# Antibody Fv variants against a Burkholderiaceae DUF4440 domain-containing protein

The starting design is an antibody Fv with no reliably predicted position on its target, a DUF4440 domain-containing protein from Burkholderiaceae. All structures and effects on binding described here are computed, not measured.

Target sequence: MDENGIRELEGRLQKAMLSSDADALDALLADDLSFVDATGKVWTKTDDLNGHRYGLQRIEQLDVEEQTVRVYEKCAVTVTRVALRGSFGGAPFAGSLRYTRTWCETGGAWRVVAAHCGLVPF

Starting design: VH: QVQLVQSGAEVKKPGASVKVSCKGSGYSSDFIFIHWVRQAPGQRLEWIGEINVQYGITKYNQKFKGRVTLTVDISASTAYMELSSLRSEDTAVYYCARQNILKFDYIWGQGTLVTVSS VL: DVVMTQSPLSLPVTPGEPASISCRSSQSLKRDKKFSLLNWYLQKPGQSPQLLIYGGSNRASGVPDRFSGSGSGTDFTLKISRVEAEDVGVYYCMQGLVPPRTFGQGTKVEIK

Numbering runs sequentially along each chain. Antibody residues are marked heavy or light, and all others belong to the target. Each design is compared with its parent, the best design up to that point.

## Heavy I57→Q / light D32→H

Heavy I57 lies in CDR-H2 and light D32 in CDR-L1, and neither has assignable contacts in the unsettled starting complex. The pair is computed to be unfavorable and is dropped. Placement remains uncertain, so contacts cannot explain the result.

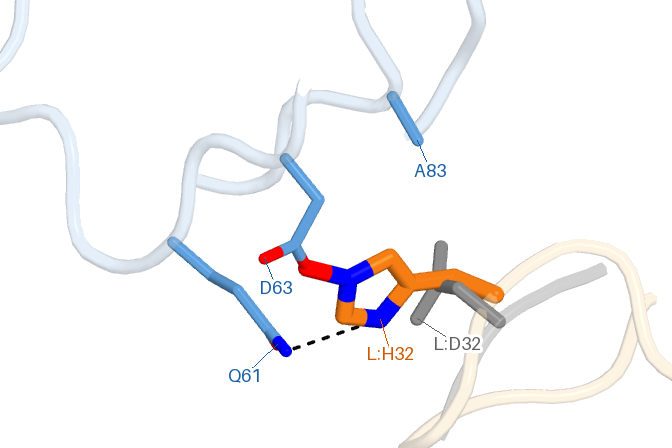
Light D32→H near target Q61, D63 and A83, with the parent laid onto the new pose (old side chain gray, new orange, target blue). Each close-up shows one of several predicted models, with close polar atoms joined by dashes; the text counts only contacts that most of the models share.

## Heavy F104→G

This change removes a CDR-H3 ring that likewise has no defined target partner. The modelled interface improves greatly, and the design becomes the parent. The Fv now adopts a defined position, although heavy G104 only grazes target Y54. Glycine probably helps indirectly, by removing an obstruction or letting the loop change shape.

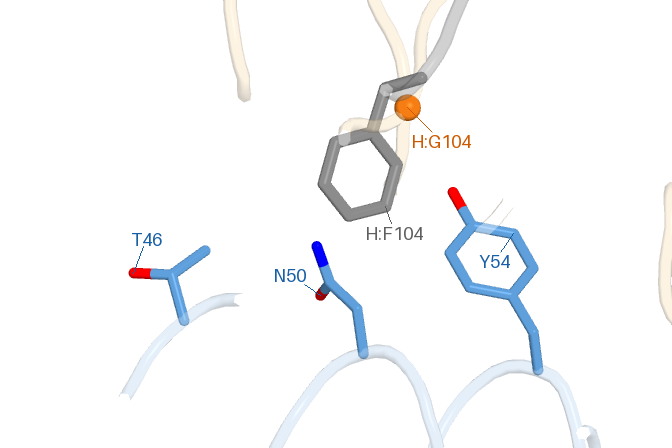
Heavy F104→G with target T46, N50 and Y54.

## Heavy I101→Y / light F35→D

Heavy I101 in CDR-H3 rests against target Y54 and L56, and light F35 in CDR-L1 against target R53 and Y54. The calculation strongly disfavors the pair, and the parent stays. The variant cannot be placed reliably. Tyrosine may crowd the patch around target Y54, or aspartate may bring charge where a nonpolar face is needed.

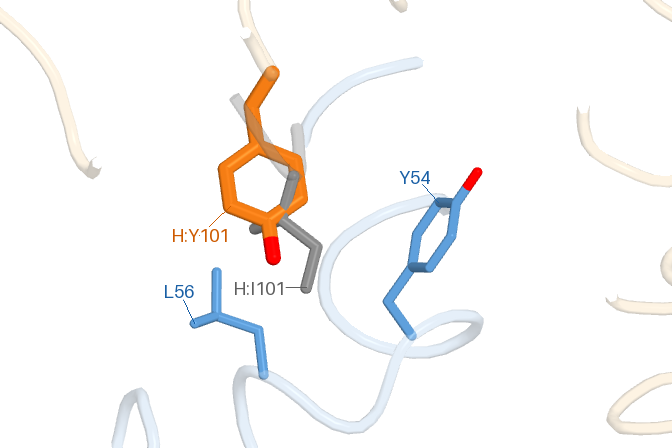
Heavy I101→Y laid onto the parent's pose, with target Y54 and L56.

## Light D32→S

Light D32 touches target A22 and forms a salt bridge with R53, while lying near the like-charged D23. Serine is predicted to destabilize the complex severely and is not kept. The Fv again loses its defined position, suggesting that the salt bridge outweighs any repulsion from target D23.

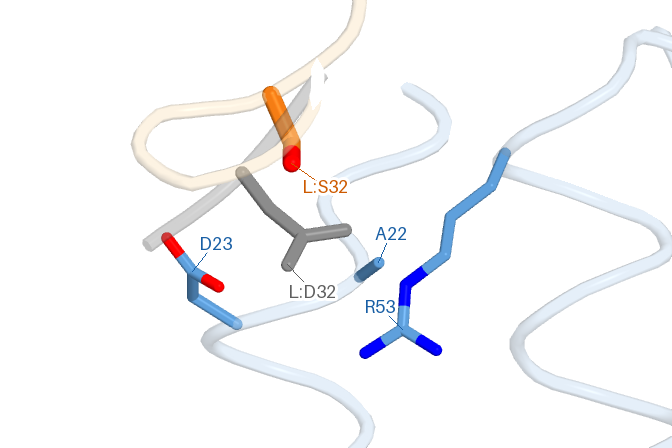
Light D32→S with target A22, D23 and R53.

## Heavy L102→V / light L37→M

Heavy L102 in CDR-H3 contacts target W43 and L56 and makes a backbone hydrogen bond to N50. Light L37 in CDR-L1 lies against target Y54. The pair is computed to be favorable, and both changes carry forward. Heavy V102 keeps the hydrogen bond but exchanges its hydrophobic partners for target D47, while light M37 stays on target Y54. Flexible methionine may fit that ring better, but its contribution is not isolated.

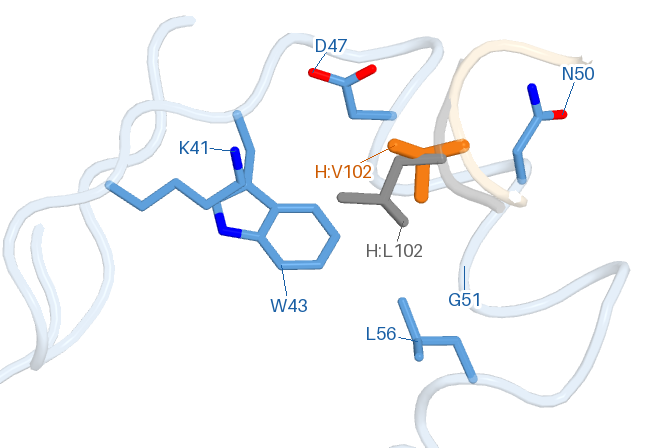
Heavy L102→V with target W43, D47, N50 and L56.

## Heavy Q99→Y

Heavy Q99 in CDR-H3 makes only marginal contact with target Y54. With tyrosine the modelled interface deteriorates sharply, so glutamine stays. No dependable binding geometry remains. As at heavy position 104, there may be too little room for a ring close to target Y54.

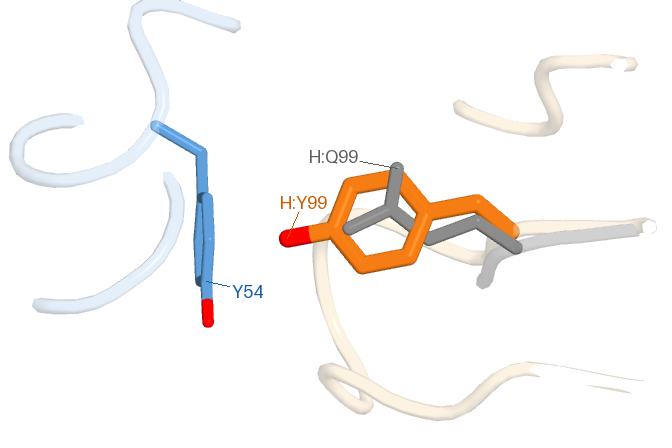
Heavy Q99→Y laid onto the parent's pose, with target Y54.

## Heavy F33→T / heavy V102→L

Heavy F33 in CDR-H1 has no consistent target contact, while heavy V102 touches target D47 and hydrogen-bonds to N50 through its backbone. The calculation favors this design, which becomes the parent. The restored leucine keeps both interactions and regains target W43 and L56, so its longer reach plausibly helps. Heavy T33 also lacks a steady partner, though it could contribute by shaping the loops.

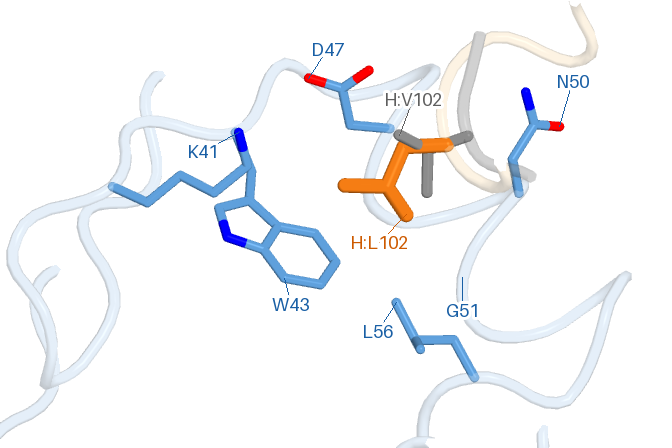
Heavy V102→L with target W43, D47, N50 and L56.

## Heavy F31→Y / light Y54→F

Heavy F31 in CDR-H1 nestles among target K41, W43, L56 and F88. Light Y54, a framework residue, just brushes target Y54. Together the changes are computed to be highly unfavorable, and neither is kept. Each new ring retains the old contacts, leaving the loss unexplained and attributable to neither change alone.

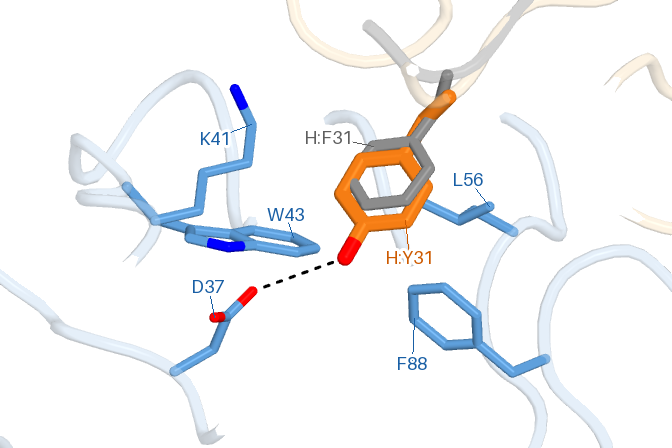
Heavy F31→Y with target D37, K41, W43, L56 and F88.

## Heavy N52→F / heavy Y55→F

In CDR-H2, heavy N52 scarcely reaches target G89, while heavy Y55 covers F88, G89 and A91. The pair is predicted to stabilize the complex and passes into the parent. Heavy F52 now lies against target L56 and G89, and heavy F55 keeps F88 and A91. Broader nonpolar coverage of these target loops is a likely reason, though the two effects are not separated.

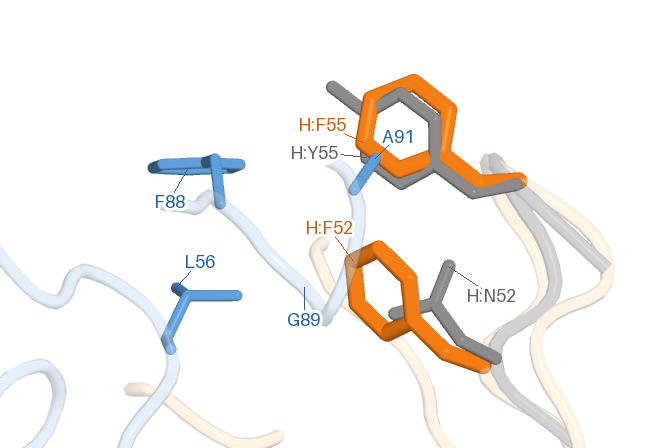
Heavy N52→F and heavy Y55→F with target L56, F88, G89 and A91.

## Heavy F31→Y / light D32→S

Heavy F31 occupies the patch of target K41, W43, L56 and F88, and light D32 touches A22 and pairs with R53. The modelled interface deteriorates greatly, and the parent is retained. Heavy Y31 keeps its packing and adds a hydrogen bond to target D37, light S32 hydrogen-bonds to D23, and heavy I57 gains contact with A91. These additions apparently fail to make up for the lost salt bridge.

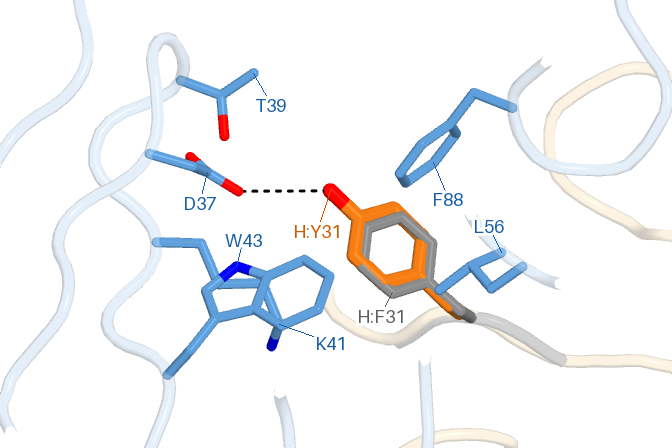
Heavy F31→Y with target D37, T39, K41, W43, L56 and F88.

## Heavy F31→K / light R31→Y

Heavy F31 sits on the same largely hydrophobic patch. Light R31 in CDR-L1 leans on target R53 and hydrogen-bonds to the backbone of S20, H52 and R53. This design is strongly disfavored by the calculation and is set aside. Its position on the target becomes uncertain. Either change could be responsible: lysine puts charge in place of an aromatic face, and tyrosine cannot reproduce arginine's array of hydrogen-bond donors.

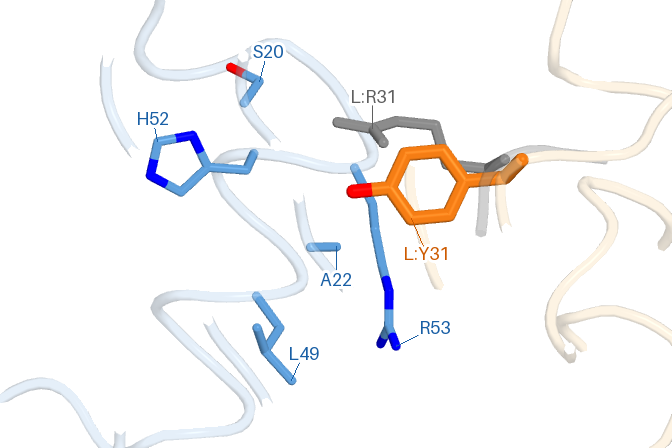
Light R31→Y laid onto the parent's pose, with target S20, H52 and R53.

## Light K33→S

Light K33 in CDR-L1 lies against target D23 and makes a backbone hydrogen bond to it. Serine is computed to be roughly neutral, and the parent keeps lysine. The backbone bond persists, and the serine side chain also hydrogen-bonds to target D23, perhaps offsetting the lost packing.

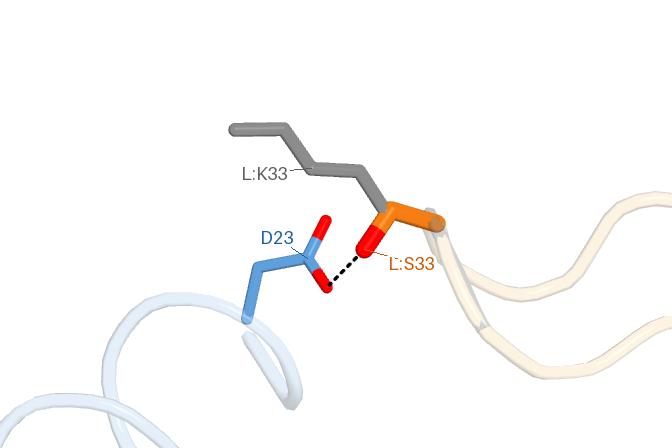
Light K33→S with target D23.

## Heavy I57→T / heavy L102→Y

Heavy I57 skims target G89 and G90. Heavy L102 contacts target W43, D47 and L56, with its backbone bonded to N50. The pair is predicted to destabilize the complex and is dropped. Heavy T57 hydrogen-bonds to the target G89 backbone and touches G90. Heavy Y102 gains packing and a hydrogen bond with target K41, but loses L56 from its earlier partners. Light R31 also loses its bond to the target R53 backbone, hinting that the larger ring may shift the Fv.

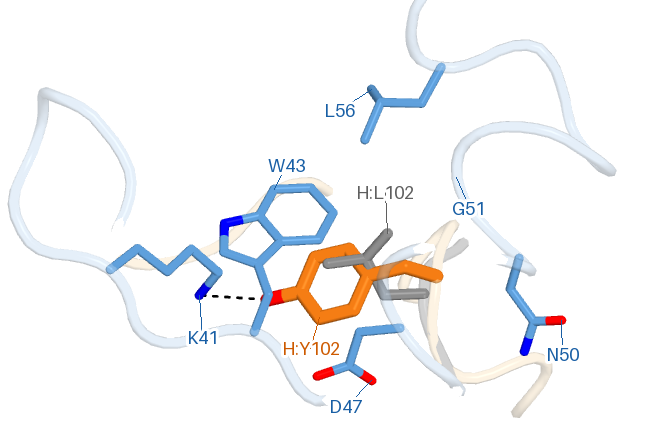
Heavy L102→Y with target K41, W43, D47, N50 and L56.

## Light D32→S

In the current parent, light D32 still touches target A22 and bridges to R53. Serine alone is computed to be highly unfavorable, so aspartate stays. Light S32 hydrogen-bonds to target D23, heavy F55 gains G89, and light R31 comes near the like-charged target R58. Losing the salt bridge is the likeliest cause, and this change could by itself account for the result of heavy F31→Y / light D32→S.

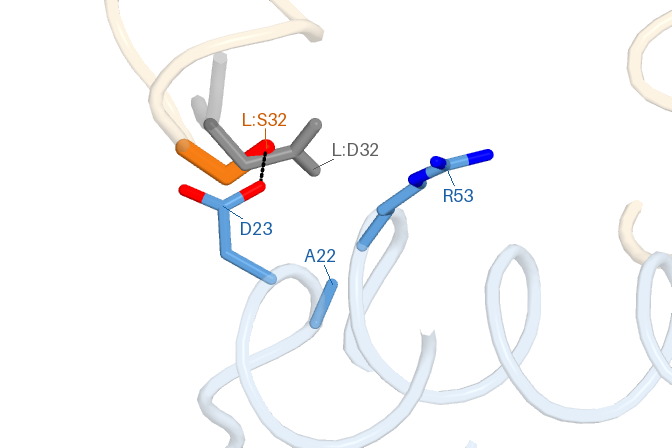
Light D32→S with target A22, D23 and R53.

## Heavy F31→Y / heavy F55→Y

Heavy F31 contacts target K41, W43, L56 and F88, and heavy F55 contacts F88 and A91. The modelled interface is about as favorable as before, and the parent stands. Both tyrosines preserve those contacts. Unless opposing effects cancel, either ring suits both sites. That would point to light Y54→F for the earlier loss and heavy N52→F for the earlier gain, although neither is tested alone.

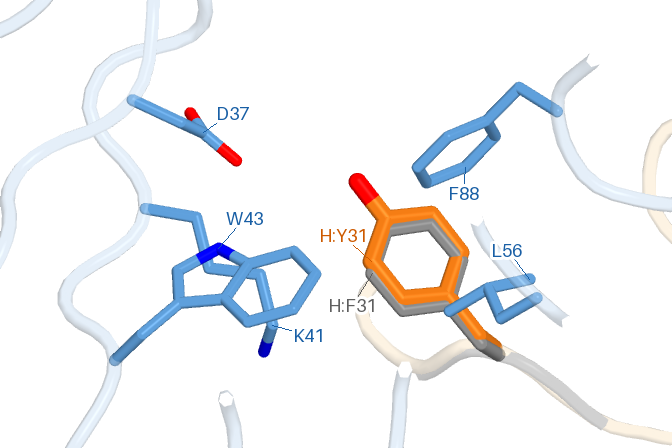
Heavy F31→Y with target D37, K41, W43, L56 and F88.

## Heavy F33→T / heavy N52→F / heavy Y55→F / heavy F104→G / light L37→M

The best design overall is the one produced by heavy N52→F / heavy Y55→F, and it carries these five changes. The calculation favors it greatly over the start and places it confidently on the target.

Final design: VH: QVQLVQSGAEVKKPGASVKVSCKGSGYSSDFITIHWVRQAPGQRLEWIGEIFVQFGITKYNQKFKGRVTLTVDISASTAYMELSSLRSEDTAVYYCARQNILKGDYIWGQGTLVTVSS VL: DVVMTQSPLSLPVTPGEPASISCRSSQSLKRDKKFSMLNWYLQKPGQSPQLLIYGGSNRASGVPDRFSGSGSGTDFTLKISRVEAEDVGVYYCMQGLVPPRTFGQGTKVEIK

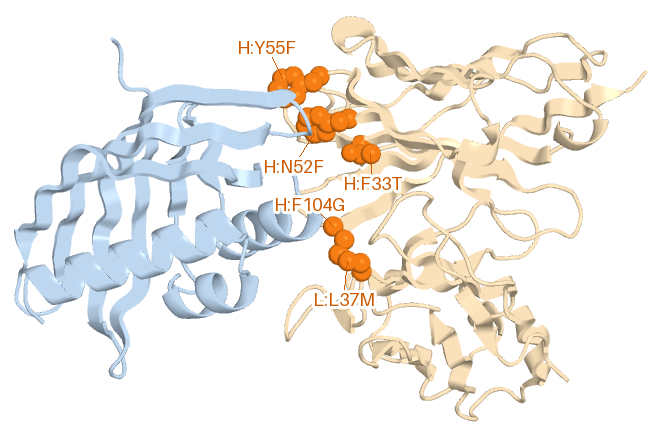
The final complex, with the target pale blue, the Fv pale orange and side chains that differ from the start as orange spheres.

The predictions favor a hydrophobic heavy-chain surface over target W43, Y54, L56 and F88. It consists of aromatic rings at heavy 31, 52 and 55, with aliphatic side chains at heavy 101 and 102. The backbone of heavy L102 hydrogen-bonds to target N50, and light F35 and light M37 complete the packing around target Y54. Nearby, glycine is strongly preferred to phenylalanine at heavy 104.

The polar side of the modelled interface calls for complementary charge. The best-supported requirement is an acidic residue at light 32, opposite target R53. Light R31 donates hydrogen bonds to the target backbone, while light K34 and heavy K103, neither varied here, form salt bridges with target D26 and D47, respectively. Light 33 accepts lysine or serine.

The predictions argue against large rings at heavy 99 and 104, and against trading the light D32 salt bridge for a hydrogen bond. On the weaker evidence of paired changes, they also discourage tyrosine at heavy 101 or 102, charge at heavy 31 or light 35, and replacement of light R31 or light Y54.